The target is a DUF86 domain-containing protein from Agromyces, possibly a single domain of it.

Target sequence: MTDEPRPRFTARPRAERDDTERSRERLLDEVTRLRLRFERARRDGREAFADADSDAYDIGMLAVIHLADLVARQLPASVAAELPEVAREGLRATRNLAAHNYAALDNLRLWATVSTHAPALLDAIEAALQALSPES

The site is mostly helical. One stretch runs from Glu85 to His100, and a loop leads to another that includes Arg109, Thr113 and His117. The binder is a 92-residue minibinder that meets this surface mainly with its third helix.

Starting design: DRRRADRRDFRRVRREARRRVREIERVLRRAGRLSEDELEKYRKKAADAVKRIKKKVKKLAKKAGPDDRRELRRLEDILAELLILAWDLEAV

Backbone model:
Amino acid sequence: MTDEPRPRFTARPRAERDDTERSRERLLDEVTRLRLRFERARRDGREAFADADSDAYDIGMLAVIHLADLVARQLPASVAAELPEVAREGLRATRNLAAHNYAALDNLRLWATVSTHAPALLDAIEAALQALSPES
Amino acid sequence: DRRRADRRDFRRVRREARRRVREIERVLRRAGRLSEDELEKYRKKAADAVKRIKKKVKKLAKKAGPDDRRELRRLEDILAELLILAWDLEAV
């Protein structure tokens, strides 16, 4: 035997585990940022949100589009699968309307999404992401 | 032989979809006065309506040519509204 390998840490590299943990941390940070945007969008109530000149509407709309992208493209498949199908479809529908027909989005319809549905969905996403990371 | 969708077909499905949207909107306005059994009945009706409208839109999309793109998009937009309302109804 002329080739004698050095003892190694070539078992599971620590860098791979760190990259997975960084991805989960990035997603949790994104959930936190989105939650704050929905809180800002709903803070002054439904009337302020529905005002055509309102920053609240723009903040909420962009937050919904961002959340739809998070769910469709960024979440691990196992996390996305835990979310209700009706919620995933509703988010996708909202993003599609925003891309094609911004004027067709009814402010009252979006208000329910921004004030209630999206925050609840973010709670579910956060819980699922935390379950992926036993401190282990 | 029906490779090209007729504009009347788009309008018919669009009217049906709008009717379903209005039905769900009426239910949502009354939701606080409905029992859980009544809400669940309406949720099932909404899910069935979504399924039927999706199927009809899919059939029309297969027939659609370049001249139908705007009408197909309008129909897909109403389906999107229906999906959003179904989500609202589930969350009541």

All structures and outcomes here reflect what a computer model predicts, and none is a laboratory measurement. Mutations are always in the binder, and each design is compared with the parent sequence, the best design so far.

Q: Binder Arg73 rests against target His100, and binder Leu85 against target Arg109. Do R73Q and L85G compromise predicted binding?

A: No, they improve it, and this becomes the parent sequence. Gln73 keeps the His100 contact and adds a hydrogen bond, while Gly85 has no steady partner. The backbone of binder Trp87 gains a hydrogen bond to target His117, though salt bridges to Arg109 disappear. The amide may suit histidine better, but neither mutation is tested alone.

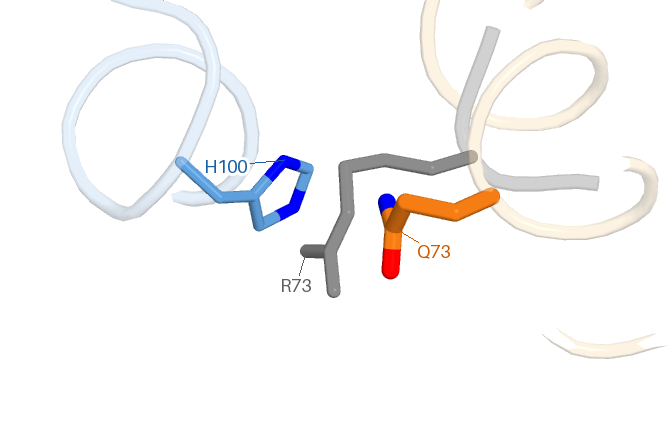
R73Q beside target His100, with the old side chain gray, the new one orange and target residues blue. These views use one predicted model apiece and draw its polar contacts as dashes; the text counts only contacts that most of the models share.

Q: Binder Ala80 lies against target Ala93 and Leu97, Ile84 against Ala93 and Leu108, and Glu81 only grazes the target. Should I prioritize a design with A80H, E81D and I84L?

A: No, predicted binding falls sharply, and the model cannot place the binder reliably. Histidine may crowd position 80, or leucine may fit differently from isoleucine, but the effects cannot be separated.

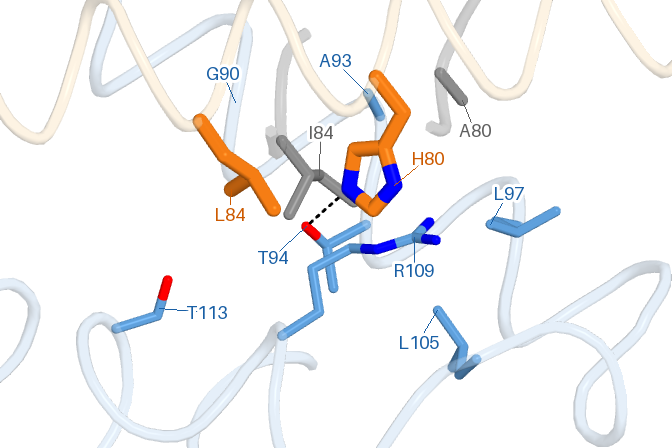
A80H and I84L near target Ala93, Thr94 and Leu97.

Q: Binder Ala80 presents just a methyl group to target Ala93 and Leu97. Does A80I alone help or hurt in the model?

A: It hurts badly, leaving no trustworthy binding geometry. Although these neighbors are hydrophobic, isoleucine branches right beside the backbone, which probably puts bulk where the helices approach closely.

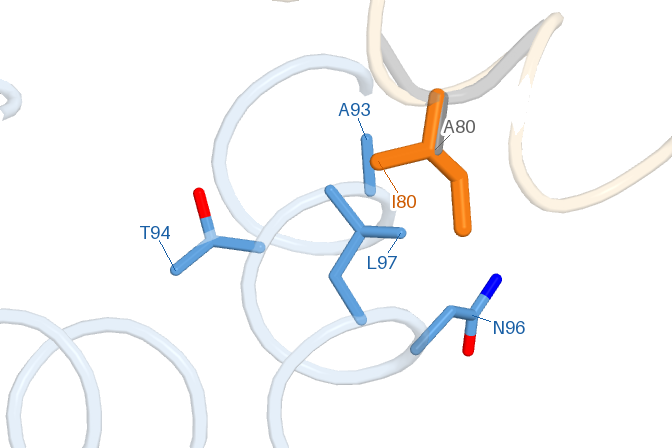
A80I overlaid on the parent's pose, near target Ala93, Asn96 and Leu97.

Q: Binder Ile84 touches target Ala93 and Leu108, and Ala91 touches Thr116. Binder Trp87 nestles among target Val86, Ala87, Gly90, Leu91, Thr113, His117 and Leu121. How is a design with I84E, W87M and A91I expected to fare?

A: Far worse, with no dependable placement. Putting a charge against nonpolar surface and removing the broad indole ring are both plausible causes.

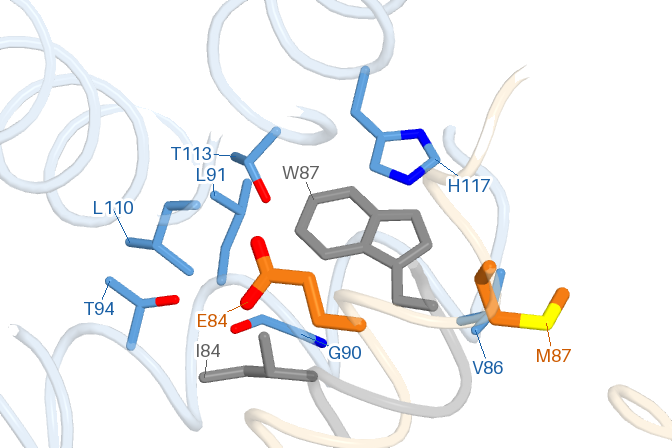
W87M and I84E overlaid on the parent's pose, near target Gly90, Leu91, Thr94 and His117.

Q: Binder Trp87 occupies that largely nonpolar pocket, with its backbone bonded to target His117. Does W87Y compromise predicted binding?

A: Yes, severely, and the model no longer settles on a complex. Aromatic character is evidently not enough. Tyrosine's single ring probably covers less of the pocket, and its hydroxyl may lack a partner.

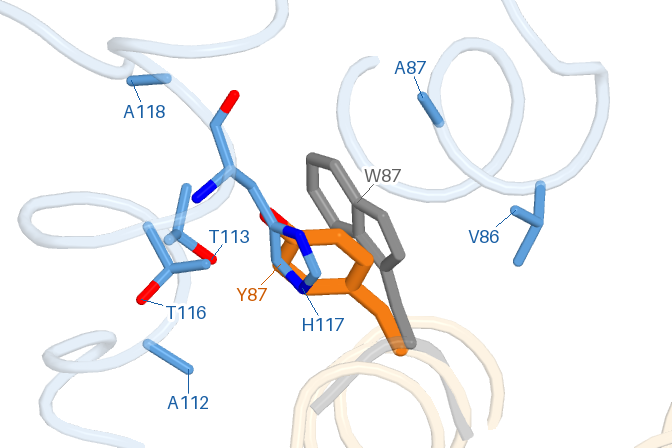
W87Y overlaid on the parent's pose, near target Val86, Ala87, Thr113 and His117.

Q: Binder Ile84 leans on target Ala93 and Leu108. Should I prioritize I84V?

A: No, predicted binding drops steeply. Val84 touches target Arg109 instead, and the backbone hydrogen bond from binder Trp87 to target His117 is lost. Valine is only one carbon smaller, which suggests that isoleucine's reach helps seat the helix.

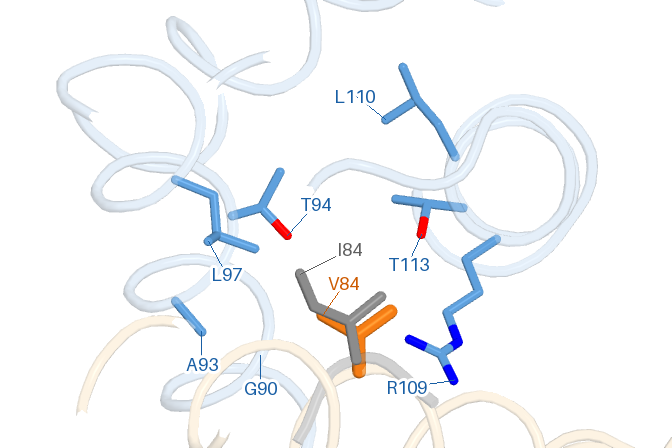
I84V among target Ala93, Thr94, Leu97 and Arg109.

Q: Binder Asp77 touches target Leu97 and hydrogen-bonds to His100 and Asn101. Binder Ala80 meets target Ala93 and Leu97, and Asp88 meets Ala112. Do D77P, A80P and D88N help or hurt predicted binding?

A: They hurt greatly, and no credible pose emerges. Proline cannot donate a backbone hydrogen bond, so these prolines probably distort the binding helix. The effect of Asn88 itself is unknown.

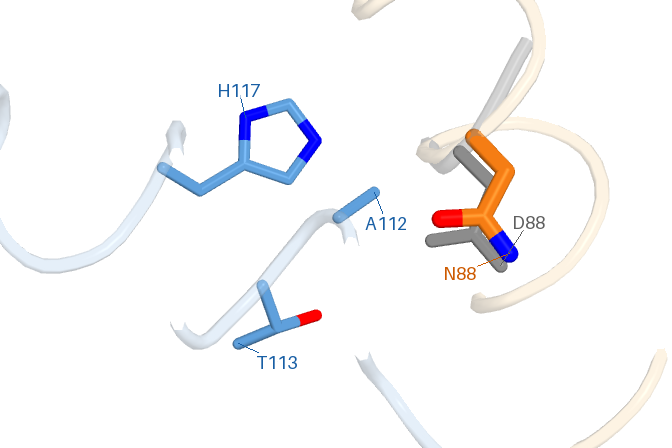
D88N overlaid on the parent's pose, near target Ala112, Thr113 and His117.

Q: Binder Ala86 has no lasting contact with the target. How does A86Y fare in the prediction?

A: It fares better and becomes the parent sequence. Tyr86 reaches target Val86, probably covering nonpolar surface that alanine is too short to touch. Binder Ile84 trades target Leu108 for Thr94 and Arg109, and binder Glu25 regains its salt bridge to Arg109.

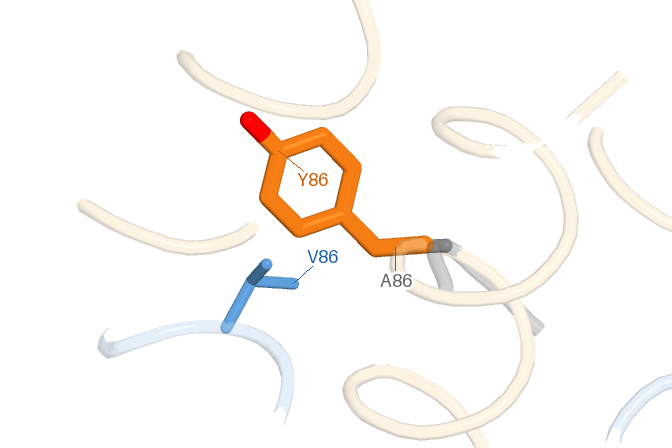
A86Y beside target Val86.

Q: Binder Ala80 still faces target Ala93 and Leu97. Does A80D compromise predicted binding?

A: Yes, it does. Asp80 keeps those contacts and hydrogen-bonds to target Asn96, but the binder shifts. Binder Lys51 pairs with target Glu85, while binder Glu25 and Lys54 lose their salt bridges to Arg109 and Glu89. The displacement may cost more than the new bonds repay.

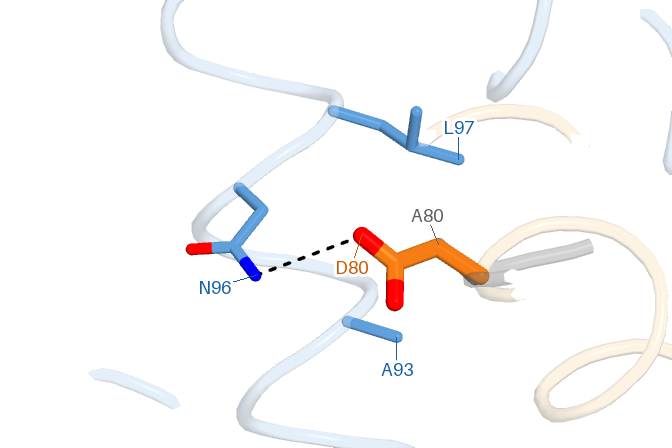
A80D near target Ala93, Asn96 and Leu97.

Q: Binder Glu25, on the first helix, forms a salt bridge with target Arg109 but also lies near the negative Asp106. Should I prioritize E25R?

A: There is no particular reason to. Predicted binding is about unchanged, so the parent sequence stays. Arg25 sits near the positive Arg109, which also loses a salt bridge to binder Asp88. With both charges on this patch, either sign may bring offsetting effects.

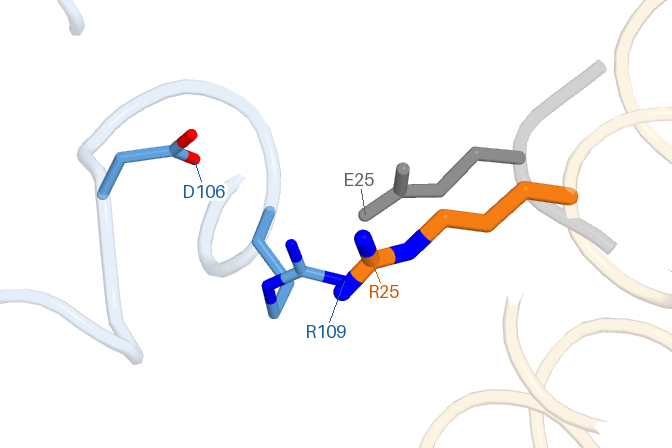
E25R near target Asp106 and Arg109.

Q: Binder Ala80 contacts target Ala93 and Leu97, while Glu81 only brushes Leu97, Ala104 and Arg109. Do A80D and E81Q together help or hurt in the model?

A: They hurt a great deal. Asp80 again bonds to target Asn96, and Gln81 settles against Ala104 and Leu108. The binder shifts and loses the same salt bridges as with A80D alone, while binder Asp48 comes near target Glu85. Gln81 appears to deepen the loss, perhaps by removing a negative charge near Arg109.

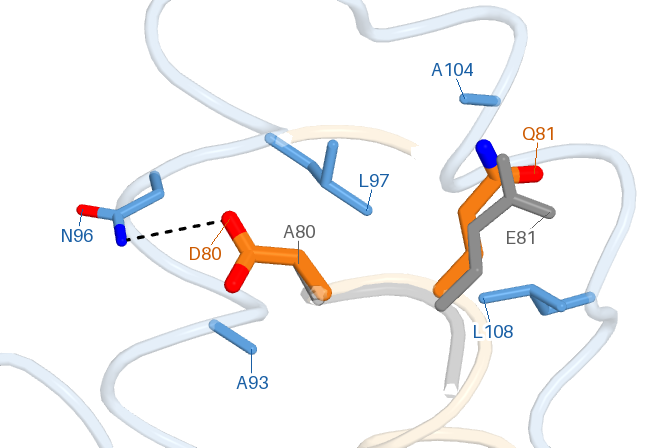
A80D and E81Q near target Asn96, Leu97, Ala104 and Leu108.

Q: Binder Glu25 pairs with target Arg109, Gly85 just skims that residue, and Ala80 meets Ala93 and Leu97. How is a design with E25R, A80D and G85A expected to fare?

A: It fares better, and all three mutations enter the parent sequence. Arg25 lies against Arg109 despite their like charges. Asp80 touches Ala93 and Leu97 without bonding to Asn96, and Ala85 has no steady partner.

These contacts do not explain the gain. Alanine may stabilize the helix better than glycine, letting it accommodate Asp80. However, G85A is never tested alone, so the credit belongs to the combination.

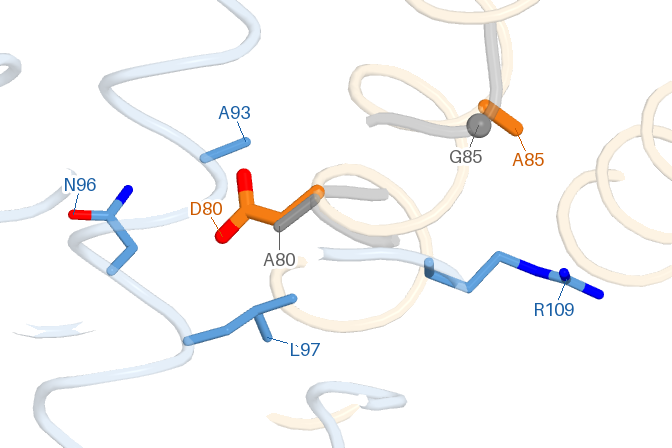
A80D and G85A near target Ala93, Leu97 and Arg109.

Q: Binder Asp80 now meets target Ala93 and Leu97, and Trp87 fills its pocket while bonding to His117. Do D80W and W87M compromise predicted binding?

A: Yes, drastically, and the binder's position becomes uncertain. Tryptophan is probably too bulky at position 80, and methionine too slender at 87, though either mutation could account for the loss.

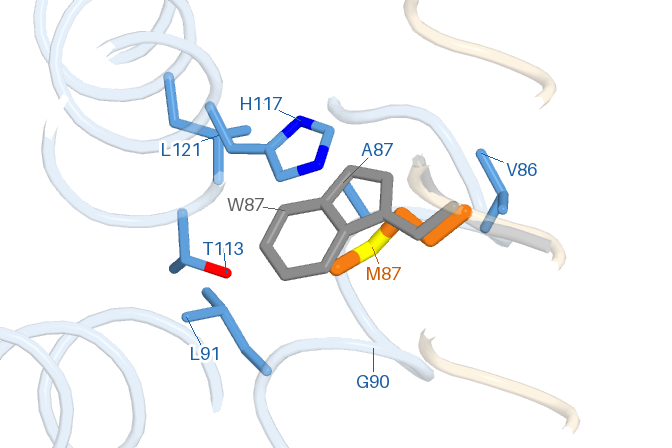
W87M overlaid on the parent's pose, near target Gly90, Leu91, His117 and Leu121.

Q: Binder Lys54, on the second helix, forms a salt bridge with target Glu89. Binder Asp77 bonds to target His100 and Asn101, and Tyr86 covers target Val86. Should I prioritize K54F, D77S and Y86K together?

A: No, predicted binding collapses, with no reliable arrangement of the chains. Phenylalanine cannot form the salt bridge, serine may be too short for aspartate's partners, and lysine replaces a ring with a charge. Their separate costs are unknown.

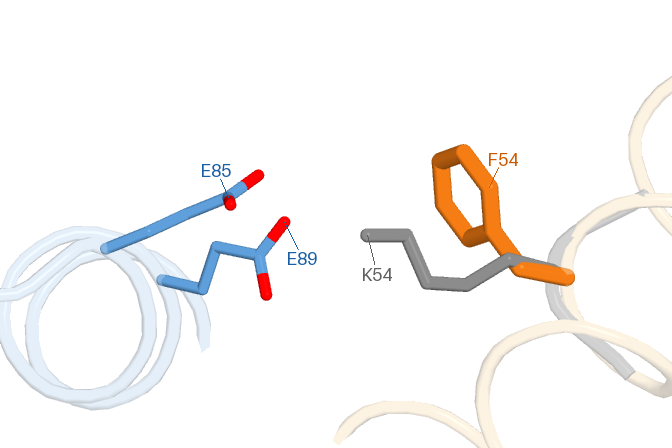
K54F overlaid on the parent's pose, near target Glu85 and Glu89.

Q: Binder Arg25 touches target Arg109, Asp80 touches Ala93 and Leu97, and Tyr86 touches Val86. Do R25Q, D80M and Y86H help or hurt predicted binding?

A: They hurt. Gln25 scarcely reaches Arg109, Met80 adds contact with target Asn96, and His86 still meets Val86. Binder Trp87 loses its hydrogen bond to target His117. That loss, or histidine's smaller and more polar ring, may matter, but no single mutation can be blamed.

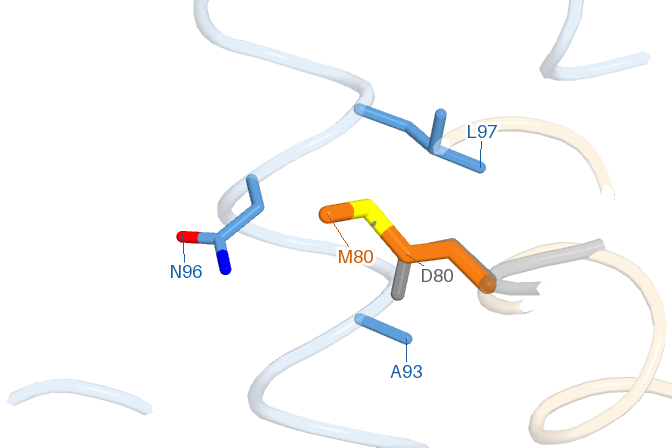
D80M near target Ala93, Asn96 and Leu97.

Q: Binder Lys54 pairs with target Glu89, and Trp87 sits among Gly90, Leu91, His117 and their neighbors. How does a design with K54H and W87Q fare in the prediction?

A: Far worse, and the model finds no convincing way to dock it. Mostly uncharged histidine is probably a poor partner for Glu89, and polar glutamine a poor filler for the pocket.

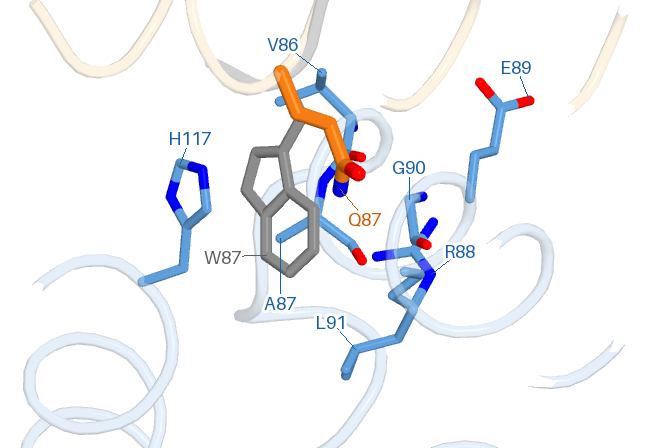
W87Q overlaid on the parent's pose, near target Val86, Gly90, Leu91 and His117.

The best design overall differs from the start by E25R, R73Q, A80D, L85A and A86Y. Its interface is modelled with confidence, and its predicted binding is far better than the starting design's.

Final design: DRRRADRRDFRRVRREARRRVREIRRVLRRAGRLSEDELEKYRKKAADAVKRIKKKVKKLAKKAGPDDRRELQRLEDILDELLIAYWDLEAV

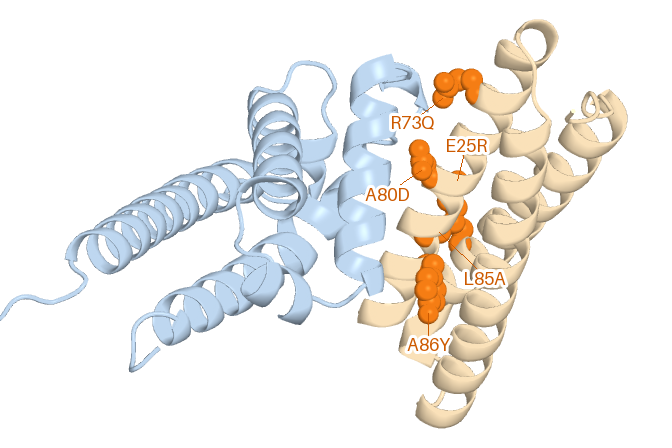
The final complex, with the target pale blue, the binder pale orange and side chains that differ from the start as orange spheres.

Against this target, the predictions favor an unbroken helix carrying tryptophan at binder position 87, in the pocket around target Gly90, Leu91 and His117, and isoleucine at 84, against Ala93 and Thr94. Even conservative replacements at these positions are costly. Tyrosine at 86 adds useful cover over target Val86.

Around that core, the best design has Gln73 and Asp77 hydrogen-bonding to target His100, Asp77 also bonding to Asn101, and Lys54 pairing with Glu89, although none of these is tested alone. Binder position 25 accepts either charge. Position 80 favors a small side chain, with aspartate succeeding only alongside Arg25 and Ala85. The predictions argue against prolines in the binding helix, branched or bulky residues at 80, and smaller side chains at 84 or 87.